Side-chain recognition between a helical minibinder and ClpS

The target was the ATP-dependent Clp protease adapter protein ClpS from Rhodobacterales: MALPLGNTRSMLSNVTLMADRKDNDDNDVGVALDVKPKTKRPPLYKVMILNDDFTPMEFVVMVLERFFGMSHAQSFELMLTVHKKGLAVVGVYSHEIAETKVAQVMDFAQRHQHPLQCTMEKE

The starting design was an 84-residue minibinder: SIEEKIEELKILRVEEHKKGKPIELTIMYLKRDLEKEENSKKPDKKEIKRLKKEIKSLEEKYRLNQKAIKKLEGKIKYLESLLS

In silico complex, binder last:
């Protein structure tokens, strides 16, 4: 029995950079004849979903749609990456947003009695 | 020993989960193919019927797989209760 063909898999190109990398202006006090803006970029954090043998694949798709704003097609492809590669980066965010995303996913998974792991690390 | 039996059952539970993953994945691919065909400009009714039949067959296999997992979990819980 051959599996159906003809569906094009979405490329894994949906990782969202959430931070605007805007320069912060920080002018010197009062005495400088020439004021240079300071460039400051806050650190960004990768949020990742890890594979396990117990969490249903449809649940992973739901998590990606609900907490990371992905389309169904994007979520399916990223779920496949998690399954095949063991983990996938699902977004890149500021420290505070990444912590919130991790907490939301872990809470949701625990309430639904799935051992799905979500983690973050500095980019 | 009871402990050895628990460990054997936990290994079987992991193996049963691993058997279910390709079935679950195949169902997901077939459902995507079915949706694509149903939404095409010129749907092939024979292909739709074929896909639905195949999905239904695999869903039954997956249901039995999930039932086997629940049975193993129940046996593990029971044996663990004997150790307390």
């Amino acid at each position: 029995m051959a599996l159906p063909l003809g569906n094009t898999r979405s490329m894994l190109s949906n990782v969202t950079l959430m931070a605007d990398r805007k320069d912060n202006d920080d002018n010197d006090v009062g005495v400088a004849l020439d004021v240079k803006p300071k460039t400051k970029r806050p650190p960004l954090y990768k949020v990742m979903i890890l594979n396990d043998d117990f969490t249903p694949m449809e649940f992973v798709v739901m998590v990606l749609e609900r907490f990371f704003g992905m389309s169904h097609a994007q979520s399916f492809e990223l779920m496949l990456t998690v399954h095949k590669k063991g983990l996938a980066v699902v977004g890149v965010y500021s420290h505070e947003i990444a912590e919130t995303k991790v907490a939301q996913v872990m809470d949701f998974a625990q309430r639904h009695q799935h051992p799905l792991q979500c983690t973050m690390e500095k980019e | 020993s009871i402990e050895e039996k628990i460990e054997e059952l936990k290994i079987l539970r992991v193996e049963e989960h691993k058997k279910g993953k390709p079935i679950e994945l195949t169902i997901m691919y077939l459902k995507r193919d079915l949706e694509k065909e149903e939404n095409s400009k010129k749907p092939d009714k024979k292909e739709i019927k074929r896909l639905k039949k195949e999905i239904k067959s695999l869903e039954e296999k997956y249901r039995l797989n999930q039932k086997a997992i629940k049975k193993l979990e129940g046996k593990i819980k029971y044996l663990e209760s004997l150790l307390s």

The site comprised a target loop, Asp52 to Pro56, and helical residues including Met57, Glu58, Phe76, Glu77, Met79, Leu80 and His83. The binder's first helix lay across it, with His17, Lys18 and Lys21 along the loop and Glu24, Leu25, Met28, Tyr29 and Arg32 toward the helices. All structures and binding effects here, however plausible, were computed rather than measured. Each mutant of the binder was compared with the parent sequence, the best design up to that point.

The first mutation was aspartate 33 to threonine, at a position without lasting target contact. For binding, it was predicted to be detrimental. The mutant could not be placed reliably, a result the contacts did not explain.

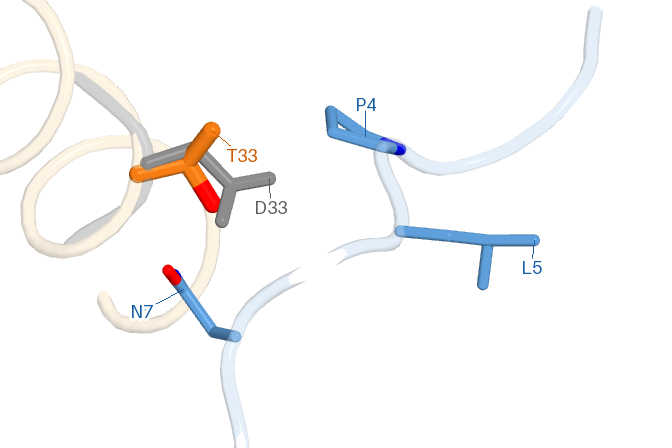
Aspartate 33 to threonine, overlaid on the parent pose near target Pro4, Leu5 and Asn7, with the old side chain gray, the new orange and target residues blue. The close-ups each come from a single predicted structure, whose polar contacts are dashed; the text goes by what most predictions agree on, which may be fewer bonds.

Tyrosine 29, which rested against target Phe76, was changed to alanine. Predicted binding was about equivalent to that of the parent sequence, which was retained. Alanine made no persistent contact, suggesting that the tyrosine ring had brought little net benefit.

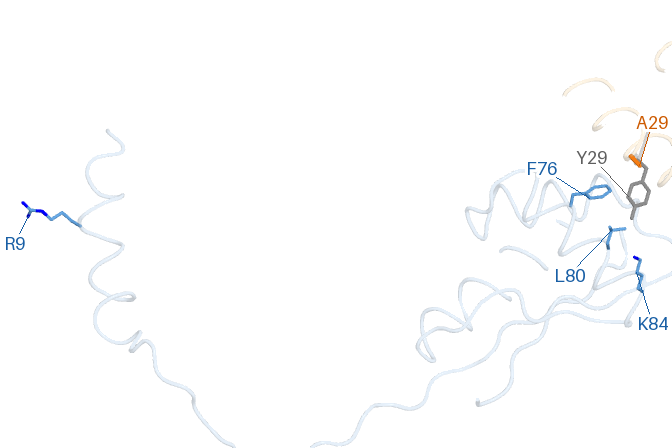
Tyrosine 29 to alanine, with target Phe76 and Leu80.

A double mutant combined glutamate 24 to leucine with methionine 28 to phenylalanine. The glutamate had touched target Pro56 and hydrogen-bonded to the Met57 backbone, while the methionine lay among target Met57, Glu58, Phe76 and Met79. The modelled grip was far looser, with no dependable pose. Leucine could not supply that hydrogen bond, and a rigid ring may have fitted poorly where methionine could flex, but the effects were inseparable.

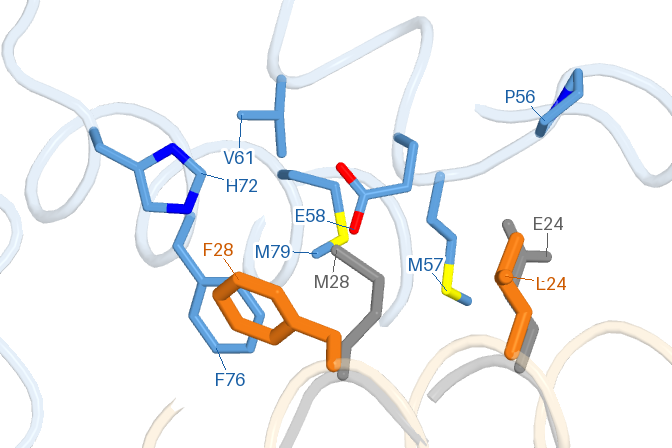
Glutamate 24 to leucine and methionine 28 to phenylalanine, overlaid near target Pro56, Met57, Glu58 and Phe76.

Tyrosine 29, the neighbor of target Phe76, was next changed to leucine. The predicted effect was beneficial, and this mutant became the parent sequence. Leucine kept the Phe76 contact, perhaps offering hydrophobic reach that alanine lacked while fitting more easily than tyrosine.

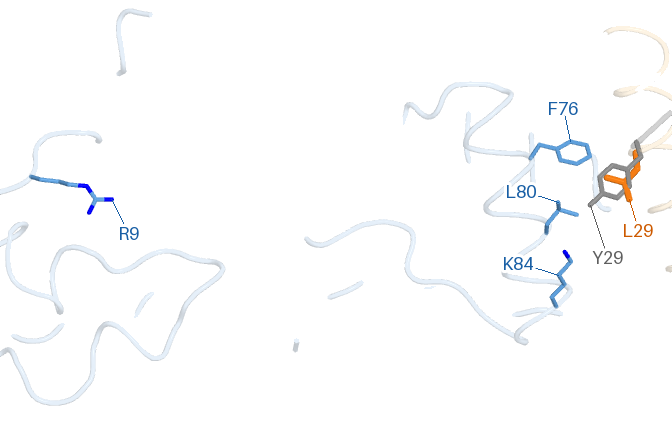
Tyrosine 29 to leucine, with target Phe76 and Leu80.

Glutamate 24 to arginine replaced the side chain that lay against target Met57 and bonded to its backbone. Binding was predicted to be much worse, and no reliable pose emerged. Met57 begins a helix, where exposed backbone amides generally welcome a carboxylate, so a positive hydrogen-bond donor was probably mismatched.

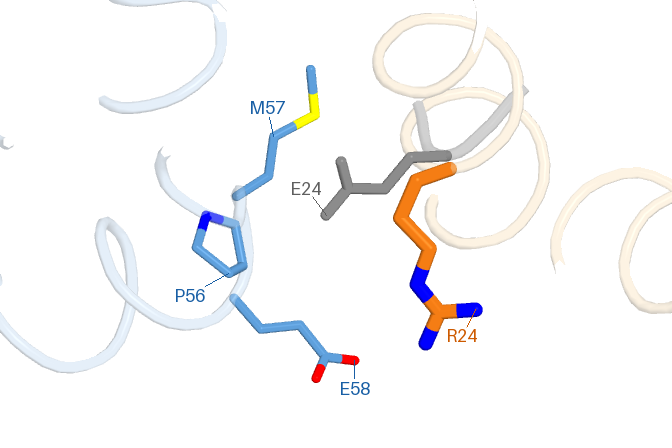
Glutamate 24 to arginine, overlaid near target Pro56, Met57 and Glu58.

Histidine 17, in contact with target Asp53 and Phe54, was changed to lysine. The computed hold was much looser, and the binder's placement became uncertain. A positive charge near Asp53 apparently could not substitute for the flat imidazole ring.

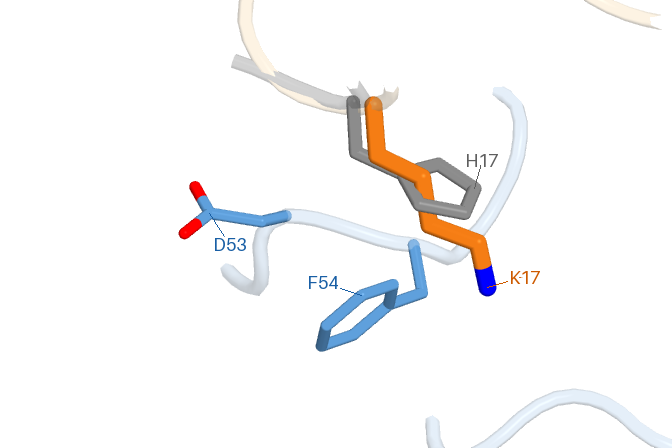
Histidine 17 to lysine, with target Asp53 and Phe54.

Leucine 25 to valine shortened a side chain touching target Met57. This was predicted to be detrimental to binding. Valine met target His83 instead, and binder Leu29 picked up target Leu80, but these contacts seemingly did not make up for leaving the methionine.

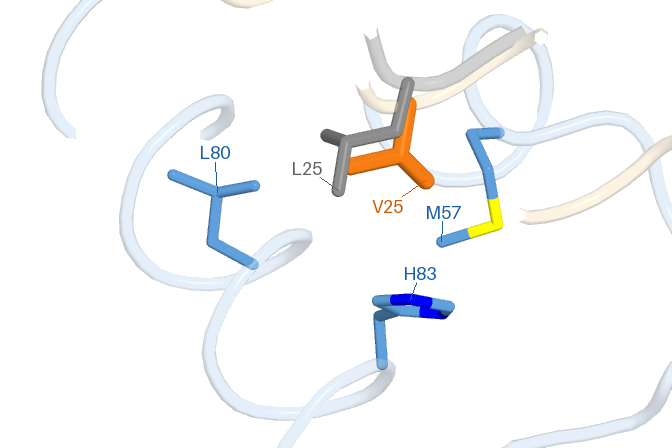
Leucine 25 to valine, with target Met57, Leu80 and His83.

Lysine 21 to histidine was paired with leucine 25 to glutamine. The lysine had lain against target Asp53 and hydrogen-bonded to the Thr55 backbone, and the leucine had touched target Met57. Predicted binding was far worse, with no well-defined complex. Either the shorter reach of histidine or the polarity of glutamine could have been responsible.

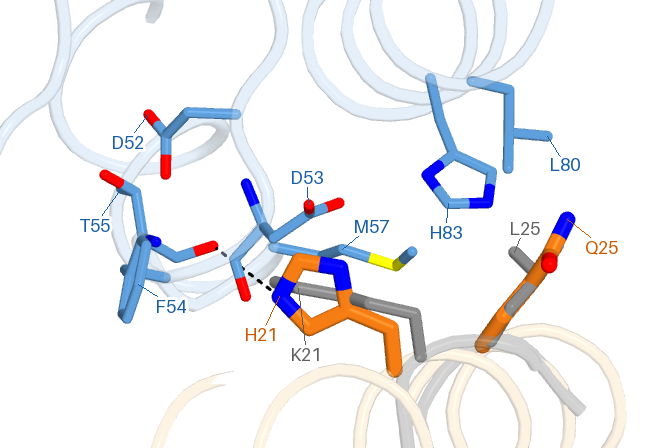
Lysine 21 to histidine and leucine 25 to glutamine, with target Asp53, Thr55 and Met57.

Another mutant carried glutamate 24 to glutamine and arginine 32 to lysine. In the parent sequence, the glutamate bonded to the target Met57 backbone, while the arginine lay on target Phe76 and formed a salt bridge with Glu77. The modelled grip was far looser. Glutamine preserved the hydrogen bond, but lysine only grazed its two partners. Losing the broad guanidinium group may have been costly, although the missing charge at position 24 could also have mattered.

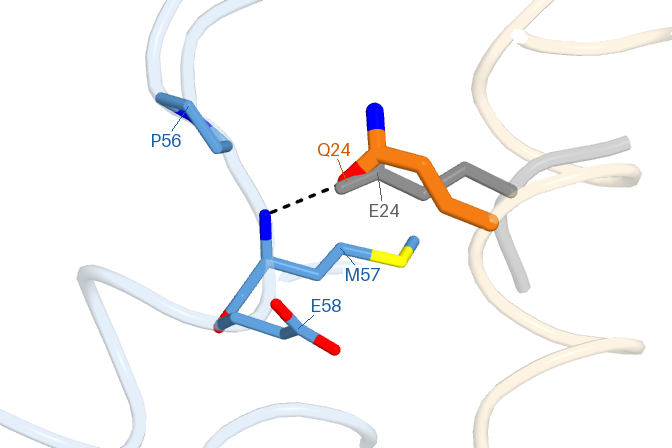
Glutamate 24 to glutamine, with target Pro56, Met57 and Glu58.

Leucine 25, beside target Met57, was then changed to histidine. The predicted effect was strongly detrimental. Histidine touched both Met57 and target His83, while binder Leu29 exchanged target Phe76 for Leu80. Contact with Met57 was thus not sufficient, and the polar ring probably suited this hydrophobic patch poorly.

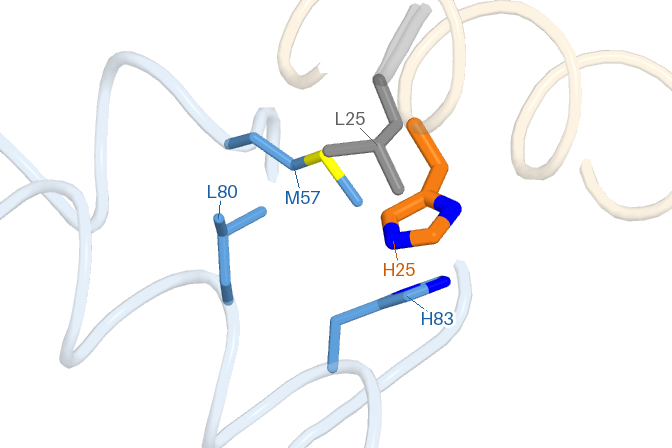
Leucine 25 to histidine, with target Met57, Leu80 and His83.

Lysine 21 to methionine and leucine 25 to lysine together altered the residues meeting target Asp53 and Thr55, and target Met57, respectively. Computed binding was much worse, and the pose was unresolved. The pair removed a hydrogen-bond donor from the loop and put a charge by the hydrophobic patch, either of which could have hurt.

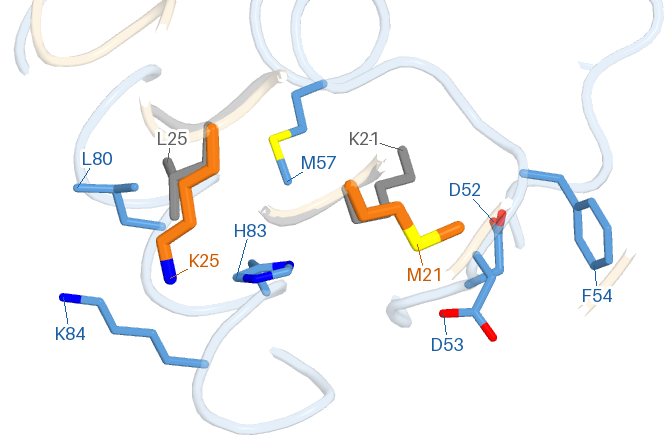
Lysine 21 to methionine and leucine 25 to lysine, overlaid near target Asp53, Met57 and Leu80.

Histidine 17 to valine again changed the partner of target Asp53 and Phe54. The predicted hold was far looser, without a trustworthy pose. With lysine and valine both faring poorly, the position seemed to need histidine's shape and polarity more than simple charge or hydrophobicity.

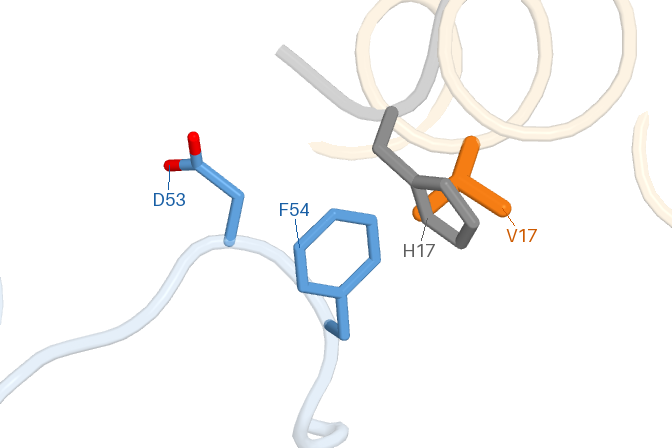
Histidine 17 to valine, with target Asp53 and Phe54.

Lysine 18 to tryptophan was combined with leucine 25 to isoleucine, replacing contacts with target Asp53 and Met57, respectively. The pair was predicted to be very detrimental, and gave no settled placement. Lost charge attraction, the bulky indole or isoleucine's branching near the backbone might each have contributed.

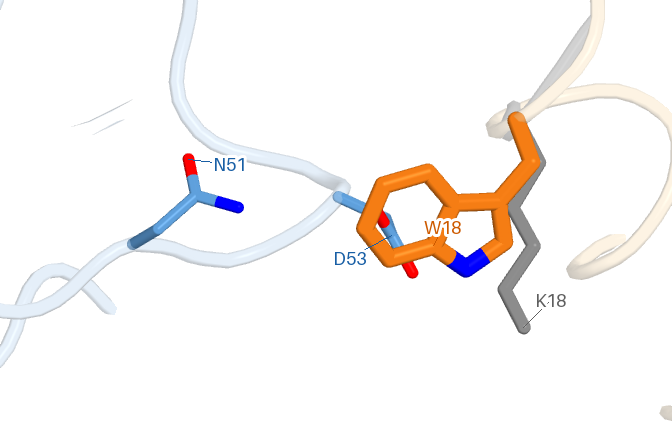
Lysine 18 to tryptophan, overlaid near target Asn51 and Asp53.

Glutamate 24 to aspartate and leucine 25 to glutamine changed adjacent residues that both touched target Met57, the glutamate also bonding to its backbone. Predicted binding was far worse, with no credible pose. Aspartate may have been too short for the bond, but the glutamine, shared with an earlier unfavorable mutant, could have sufficed.

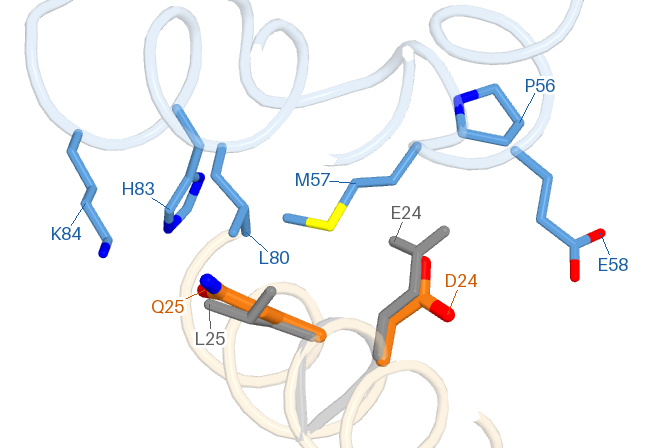
Glutamate 24 to aspartate and leucine 25 to glutamine, overlaid near target Pro56, Met57 and Leu80.

Arginine 13 to tyrosine accompanied glutamate 59 to lysine, the latter in the binder's second helix. Neither original residue had regularly touched the target. The modelled grip was tighter, and the mutant became the parent sequence. The pose shifted, Tyr13 met target Pro4, Leu5 and Phe54, and binder His17 lost target Asp53. Lys59 stayed clear of the interface, making the aromatic contacts the likelier cause, although neither mutation was tested alone.

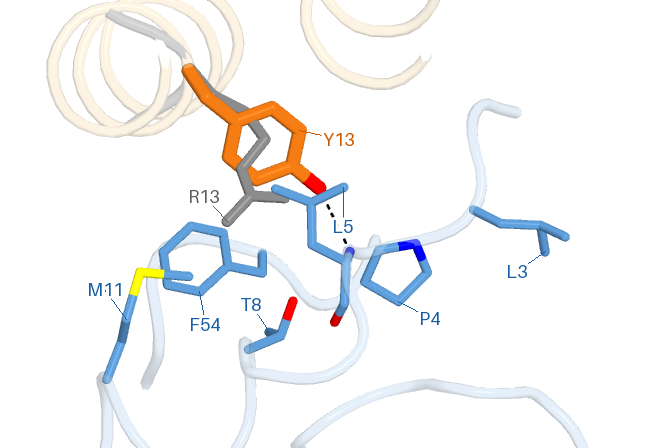
Arginine 13 to tyrosine, with the old binder overlaid on the new pose near target Pro4, Leu5 and Phe54.

Lysine 10, which had no lasting target contact, was changed to aspartate. The predicted effect on binding was strongly detrimental, and the pose could not be established. No lost contact accounted for this, though added negative charge may have been unwelcome near an acidic site.

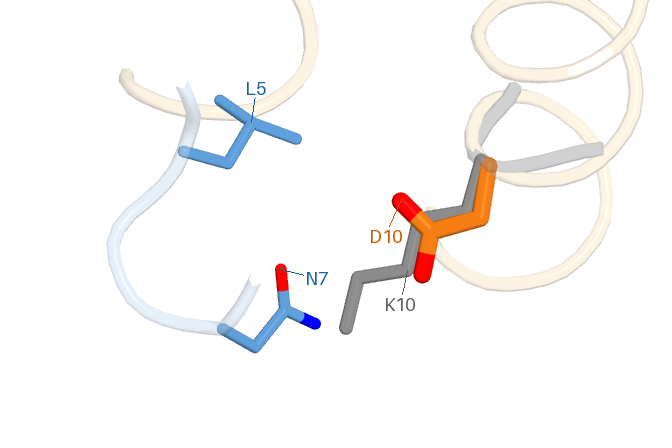
Lysine 10 to aspartate, overlaid near target Leu5 and Asn7.

The same noncontacting residue was varied by changing lysine 10 to proline. Binding was predicted to be far better, and the mutation was kept. The pose shifted, yet proline made no persistent contact, leaving the gain unexplained. Because aspartate had also removed the lysine, an effect of proline on the shape of the helix seemed more plausible than loss of positive charge.

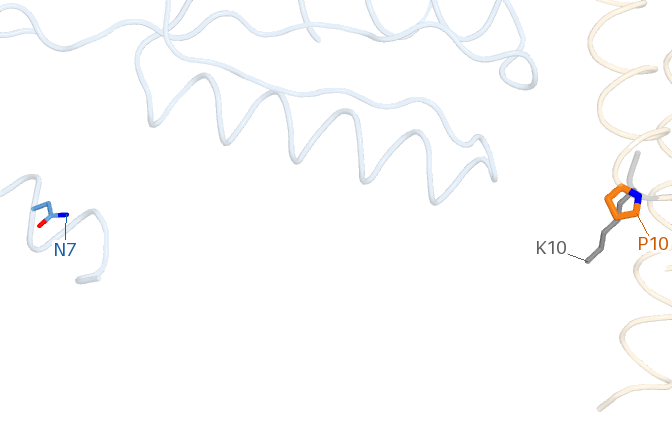
Lysine 10 to proline, with target Asn7.

This mutant was the best design overall, carrying Pro10, Tyr13, Leu29 and Lys59: SIEEKIEELPILYVEEHKKGKPIELTIMLLKRDLEKEENSKKPDKKEIKRLKKEIKSLKEKYRLNQKAIKKLEGKIKYLESLLS

Its predicted binding far exceeded that of the starting design, and its interface was modelled with confidence.

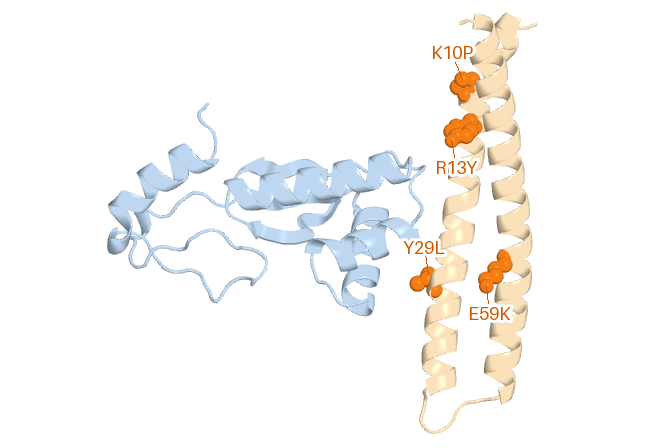
The final complex, with the target pale blue, the binder pale orange and side chains differing from the start as orange spheres.

The predictions favored a helix presenting hydrophobic and polar groups in close register. Target Phe54 was covered by binder Tyr13, Val14 and His17, the last resisting both replacements tried. Binder Lys18 and Lys21 offered long, positive side chains to target Asp53, and Lys21 also bonded to the Thr55 backbone. Target Met57 was best served by glutamate at binder position 24 and leucine at 25. Flexible Met28 bridged target Met57 and Phe76, Leu29 added aliphatic contact with Phe76, and Arg32 paired with target Glu77. The support for Lys18, Lys21, Met28 and Arg32 came only from contacts and double mutants.

The predictions disfavored a positive charge at binder position 24, a shortened or polar side chain at 25, and threonine at 33. At position 10 they rejected aspartate and favored proline, a reminder that residues outside the contact surface could matter greatly.